The target is the integrase/recombinase XerD from Clostridium, or possibly one domain of it.

Target sequence: MRKKLSMNKSNTMTFAMGFEEYIDNCKVRNLRSATIKRYKESINTIYKFIDSSTPLEELAKDTLDKFVINCKENLKINDVILHTYLRELKTLMYYFMRCDYIPTFKIQLTKVNKKPVETYTDG

Starting minibinder: NNYEEDFPGLLKSAILLSRSGKKSWEFELRRNETMYLVRGELIGESGEIEEEFDDDSDDLEIAIDYFYMDIKATRKEDPDFELAELEDYINQ

Every structure and binding outcome here is a computed prediction, and none has been measured.

## Step 1

We begin with p.Asp58Glu/p.Asp65Trp. The binder's loop residue Asp58 forms a salt bridge with the target's Arg38, while helical Asp65 bridges to Arg29 and Arg98. There is reason to expect that these edits make binding much weaker. No reliable pose emerges. Losing the charge between two arginines is a plausible cause, but either edit could contribute.

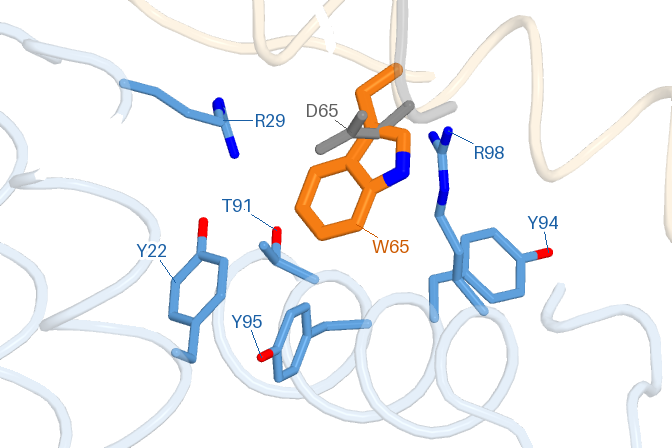
Close-up of p.Asp65Trp with Arg29, Tyr94 and Arg98, showing the old side chain in gray, the new in orange and target residues in blue. The close-ups each come from a single predicted structure, whose polar contacts are dashed; a bond that most other predictions lack is treated as absent in the text.

## Step 2

Next comes p.Asp59Val, at a loop residue that only grazes the target's Leu31, Arg32 and Thr35. The variant is predicted to associate far less readily than the incumbent, our best design so far. It cannot be placed confidently. Such faint contacts explain little, though aspartate may support the loop's shape.

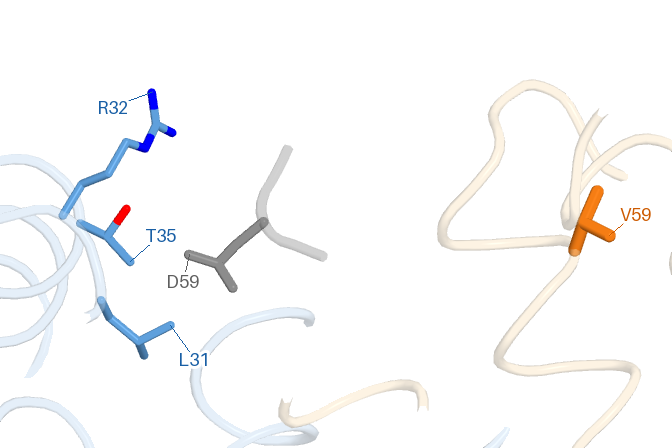
p.Asp59Val laid onto the earlier pose, with the target's Leu31, Arg32 and Thr35.

## Step 3

With p.Tyr66Asp, we replace a helix residue that lies against the target's Lys90, Thr91 and Tyr94 and hydrogen-bonds to Thr91 and the Arg87 backbone. The predicted effect on binding is positive, and this becomes the incumbent. Aspartate keeps the bond to Thr91, while the binder's Asp56, Met69 and Asp70 gain contacts. A small acid probably suits these basic surroundings better than a ring.

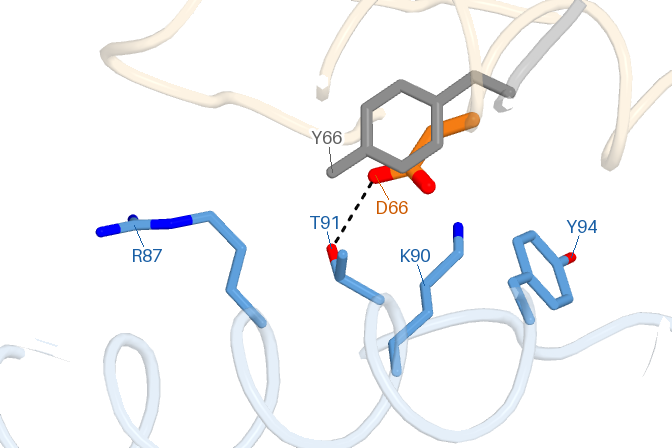
p.Tyr66Asp with the target's Arg87, Lys90, Thr91 and Tyr94.

## Step 4

In p.Ser24Arg/p.Leu29Ile, both positions lie on the binder's second strand, without lasting target contact. We can expect stronger binding, and both edits are carried forward. Neither new residue engages the target, and the binder's Met69 loses its contact with Thr104. The contacts do not explain the gain.

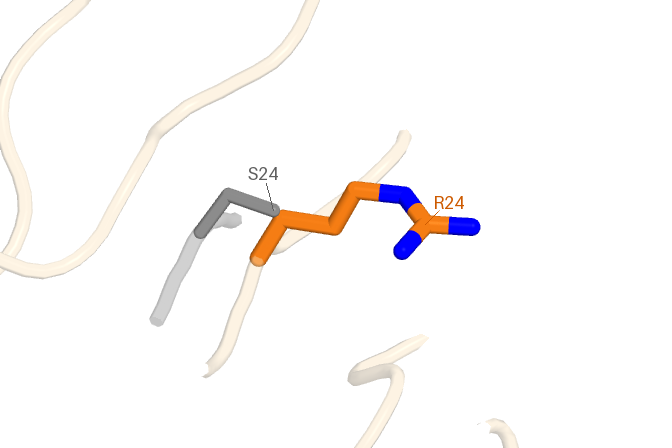
p.Ser24Arg, with no target residue near enough to draw.

## Step 5

Now consider p.Lys72Glu/p.Glu77Trp on the binder's helix. Lys72 just brushes the target's Thr104, while Glu77 pairs with Lys61 and contacts Lys106, including its backbone. This variant is modelled as associating far less readily than the incumbent. Glu72 finds no steady partner, and Trp77 rests on Thr104 instead of either lysine. Losing those anchors may matter, but we cannot separate the edits.

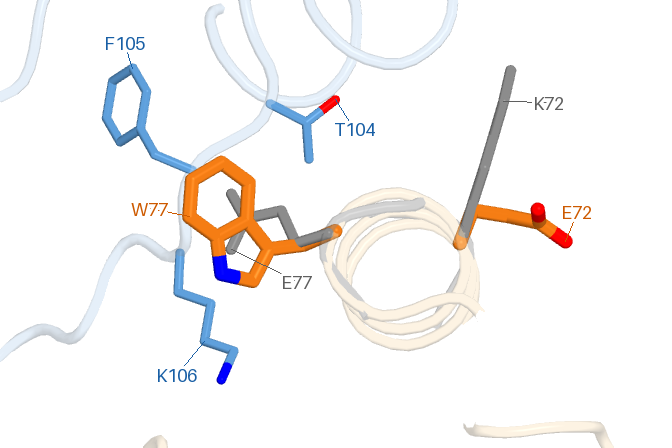
p.Lys72Glu/p.Glu77Trp with the target's Thr104, Phe105 and Lys106, the old binder laid onto the new pose.

## Step 6

The pair p.Glu61Ser/p.Thr74Glu also sits on that helix. Glu61 bridges to the target's Arg29 and touches Leu31, and Thr74 hydrogen-bonds to Lys106. The computed effect on binding is about neutral, so the incumbent stays. Ser61 hydrogen-bonds to Arg29, and Glu74 pairs with Lys106. One salt bridge gained may offset another lost.

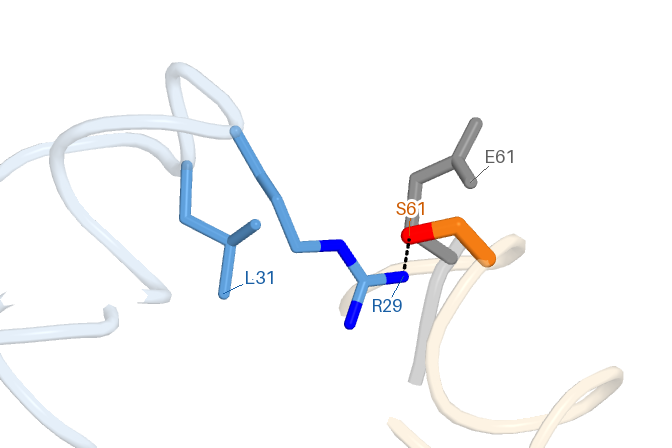
p.Glu61Ser with the target's Arg29 and Leu31.

## Step 7

The edit p.Asp65Glu lengthens the acid that pairs with the target's Arg29 and Arg98. There is reason to expect weaker binding. Glutamate keeps both salt bridges, so the contacts offer no explanation. Perhaps the longer, more flexible chain costs more to hold in place.

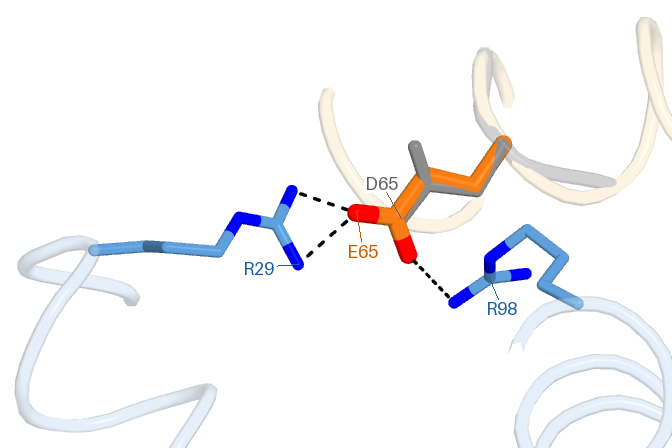
p.Asp65Glu with the target's Arg29 and Arg98.

## Step 8

We turn to p.Ala73Ser, where the binder's helix nestles against the target's Phe105 and Lys106. The variant is predicted to associate about as readily as the incumbent and is not adopted. Serine preserves both contacts and adds a hydrogen bond to Tyr94, which may merely repay the cost of taking its hydroxyl out of water.

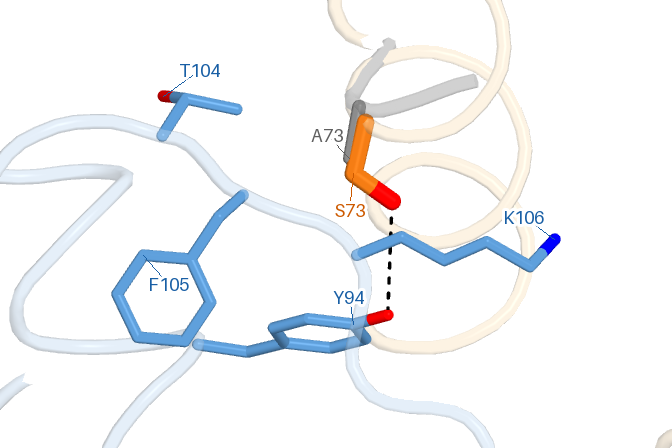
p.Ala73Ser with the target's Tyr94, Phe105 and Lys106.

## Step 9

With p.Ala73Gln, that same alanine against the target's Phe105 and Lys106 becomes a longer amide. The predicted effect on binding is strongly negative. No dependable pose is found. Since serine is tolerated, the likely problem is lack of room.

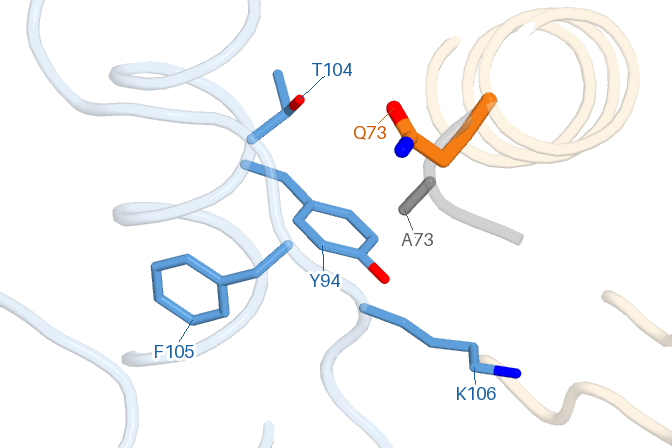
p.Ala73Gln with the target's Tyr94, Phe105 and Lys106.

## Step 10

Next is p.Asp70Glu. This helical aspartate pairs with the target's Lys90 and both touches and hydrogen-bonds to Tyr94. We can expect stronger binding, and the variant becomes the incumbent. Glutamate keeps those partners. Elsewhere, the binder's Lys72 settles against Thr104, its Ile62 leaves Tyr39 and Thr91, and its Arg39 moves away from the like-charged Lys111. The extra reach may let the helix sit more comfortably.

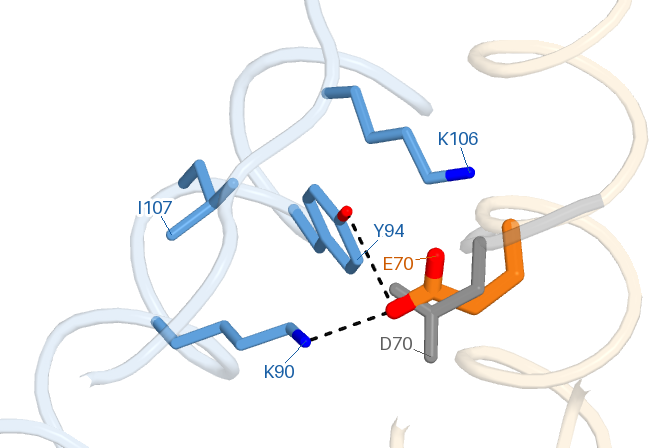
p.Asp70Glu with the target's Lys90, Tyr94 and Lys106.

## Step 11

The edits p.Asp55Ala/p.Asp58Gln remove two acids. Asp55, on the fourth strand, touches the target's Arg87 and pairs with Lys90, while Asp58 bonds to Thr35 and Arg38. The variant is predicted to associate far less readily than the incumbent. Ala55 loses steady contact, Gln58 only skims the surface, and the binder's Asp66 loses a salt bridge it has by now formed with Arg87. Lost charge pairing is the likely cause, though each edit's share is unknown.

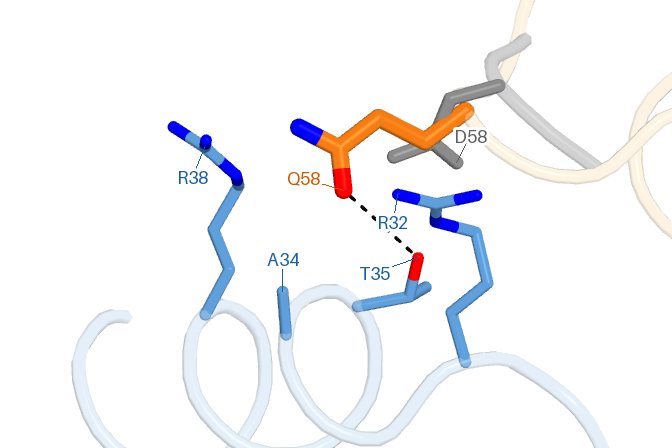
p.Asp58Gln with the target's Arg32, Thr35 and Arg38.

## Step 12

In p.Asp55His, only the strand acid beside the target's Arg87 and Lys90 changes. The computed effect on binding is negative. Histidine touches and hydrogen-bonds to Lys90, and Arg87 switches its salt bridge from the binder's Asp66 to Asp56. A hydrogen bond seems a poor substitute for the charge.

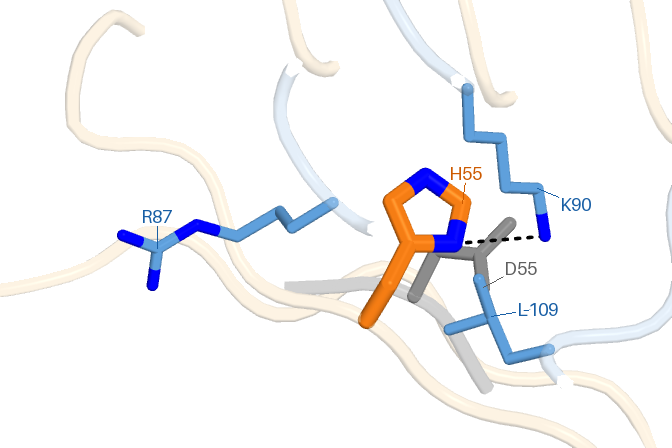
p.Asp55His with the target's Arg87 and Lys90.

## Step 13

Two charges reverse in p.Glu51Arg/p.Glu70Lys. The strand residue Glu51 bonds to the target's Lys106 and Gln108, and Glu70 holds Lys90 and Tyr94. There is reason to expect much weaker binding. The complex has no trustworthy pose. Repulsion from the target's lysines is plausible, from either edit or both.

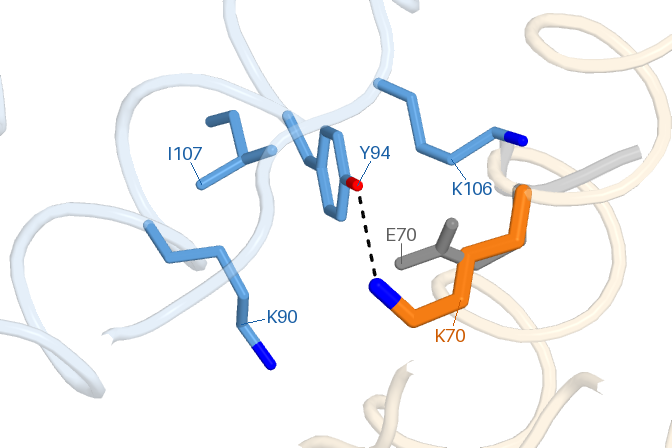
p.Glu70Lys with the target's Lys90, Tyr94 and Lys106.

## Step 14

With p.Asp55Lys, we revisit the acid that touches the target's Arg87 and pairs with Lys90. This variant is modelled as associating less readily than the incumbent. Lysine lies along both residues and hydrogen-bonds to Thr91, but Arg87 again trades the binder's Asp66 for Asp56. Every replacement at 55 shows that switch, suggesting that this aspartate organizes the local charge network.

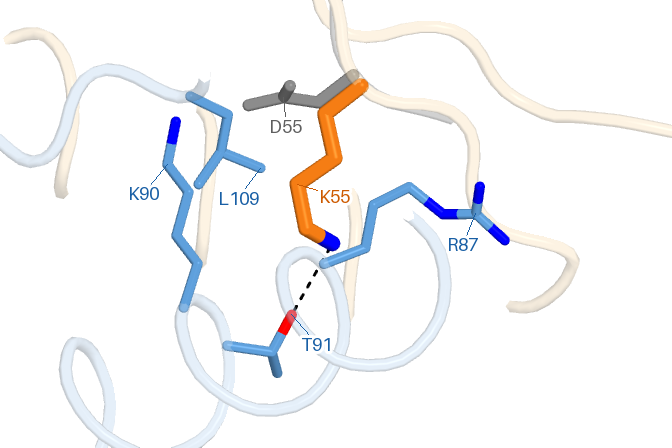
p.Asp55Lys with the target's Arg87, Lys90 and Thr91.

## Step 15

Now p.Asp66Tyr/p.Lys72Arg restores the original tyrosine and alters a helix lysine. Asp66 bonds to the target's Arg87 and Thr91, and Lys72 leans on Thr104. The predicted effect on binding is strongly negative. Tyr66 lies against Lys90 and Tyr94 without either polar bond, while Arg72 bonds to Asp100, Thr104 and the Met97 backbone. Step 3 points toward the tyrosine as a cause, although the arginine is never tested alone.

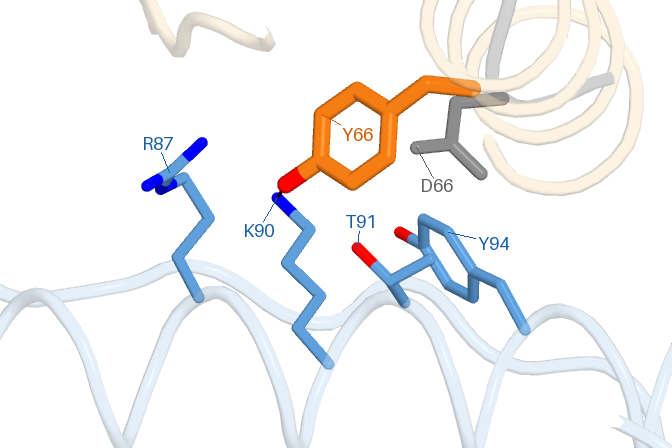
p.Asp66Tyr with the target's Arg87, Lys90, Thr91 and Tyr94.

## Step 16

The edit p.Asp56Gln changes a strand residue whose backbone hydrogen-bonds to the target's Arg87. We can expect weaker binding. Glutamine makes only glancing contact there. Aspartate's charge probably helps keep the strand close to the arginine.

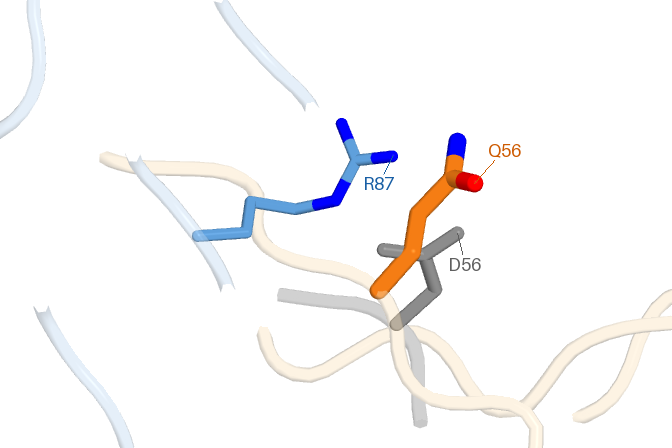
p.Asp56Gln with the target's Arg87.

## Step 17

In p.Asp66Ser/p.Met69Tyr, we replace the acid bonded to the target's Arg87 and Thr91, along with the methionine lying across Tyr94, Met97 and Arg98. The variant is predicted to associate far less readily than the incumbent. Its placement is uncertain. Lost charge, a rigid ring crowding the methionine's site, or both could be responsible.

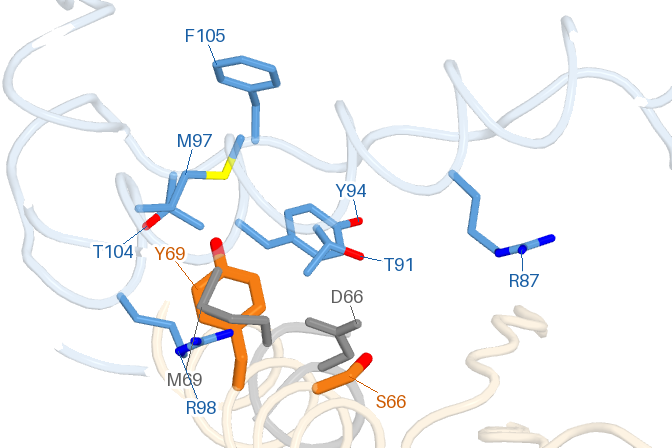
p.Asp66Ser/p.Met69Tyr with the target's Arg87, Thr91, Tyr94, Met97 and Arg98.

## Step 18

With p.Glu77Arg, we reverse the charge of a helix residue that pairs with the target's Lys61 and rests on Lys106. The computed effect on binding is about neutral, and the incumbent stays. Arginine keeps the Lys106 contact, and the binder's Glu70 gains a salt bridge to that lysine, perhaps compensating. The Lys61 pairing thus looks dispensable, and its loss alone is unlikely to explain step 5.

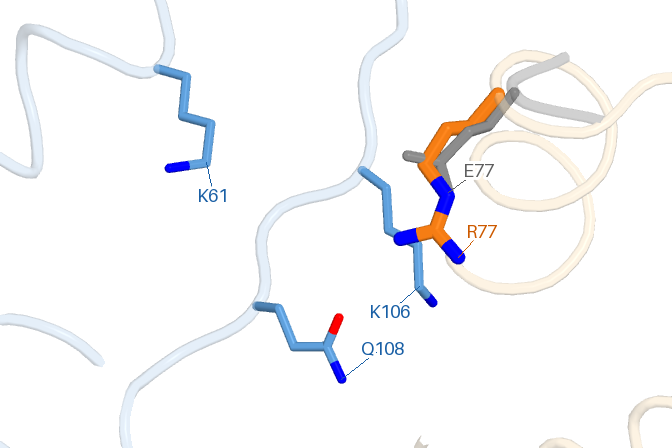
p.Glu77Arg with the target's Lys61, Lys106 and Gln108.

## What the target wants

The best design is the incumbent from step 10, carrying p.Ser24Arg/p.Leu29Ile/p.Tyr66Asp/p.Asp70Glu. It is predicted to bind far better than the starting design, with a confidently modelled interface.

Final sequence: NNYEEDFPGLLKSAILLSRSGKKRWEFEIRRNETMYLVRGELIGESGEIEEEFDDDSDDLEIAIDDFYMEIKATRKEDPDFELAELEDYINQ

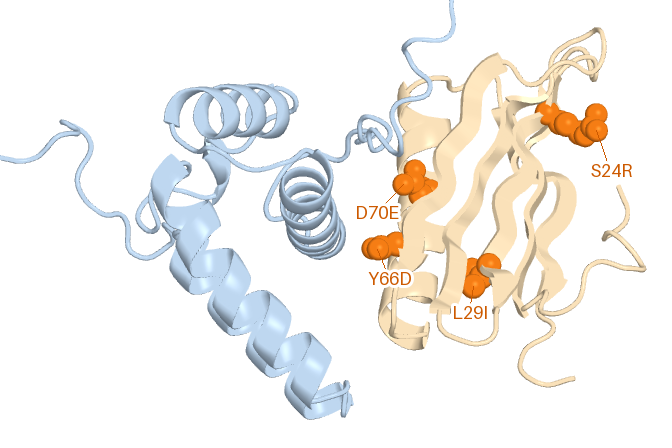
The final complex, with the target pale blue, the binder pale orange and side chains that differ from the start as orange spheres.

The predictions favor an acidic binder face, with each side chain's length matched to its basic partner. They prefer aspartate at binder positions 55, 56 and 66, around the target's Arg87 and Lys90, and at 65, between Arg29 and Arg98. At 70, facing Lys90 and Tyr94, they prefer glutamate. Asp59 is also worth keeping despite its light contacts.

The binder's Glu51, Asp58 and Met69 engage Lys106, Arg38 and the patch around Met97, respectively. Keeping them is prudent, though each is only changed alongside another residue. Position 73 should stay small, as alanine or serine, whereas 77 accepts arginine, and 61 and 74 tolerate the paired change to serine and glutamate.

What the predictions discourage is neutralizing or reversing the central acids, or putting bulk at 66 or 73. Extra hydrogen bonds alone bring no assurance of better predicted binding.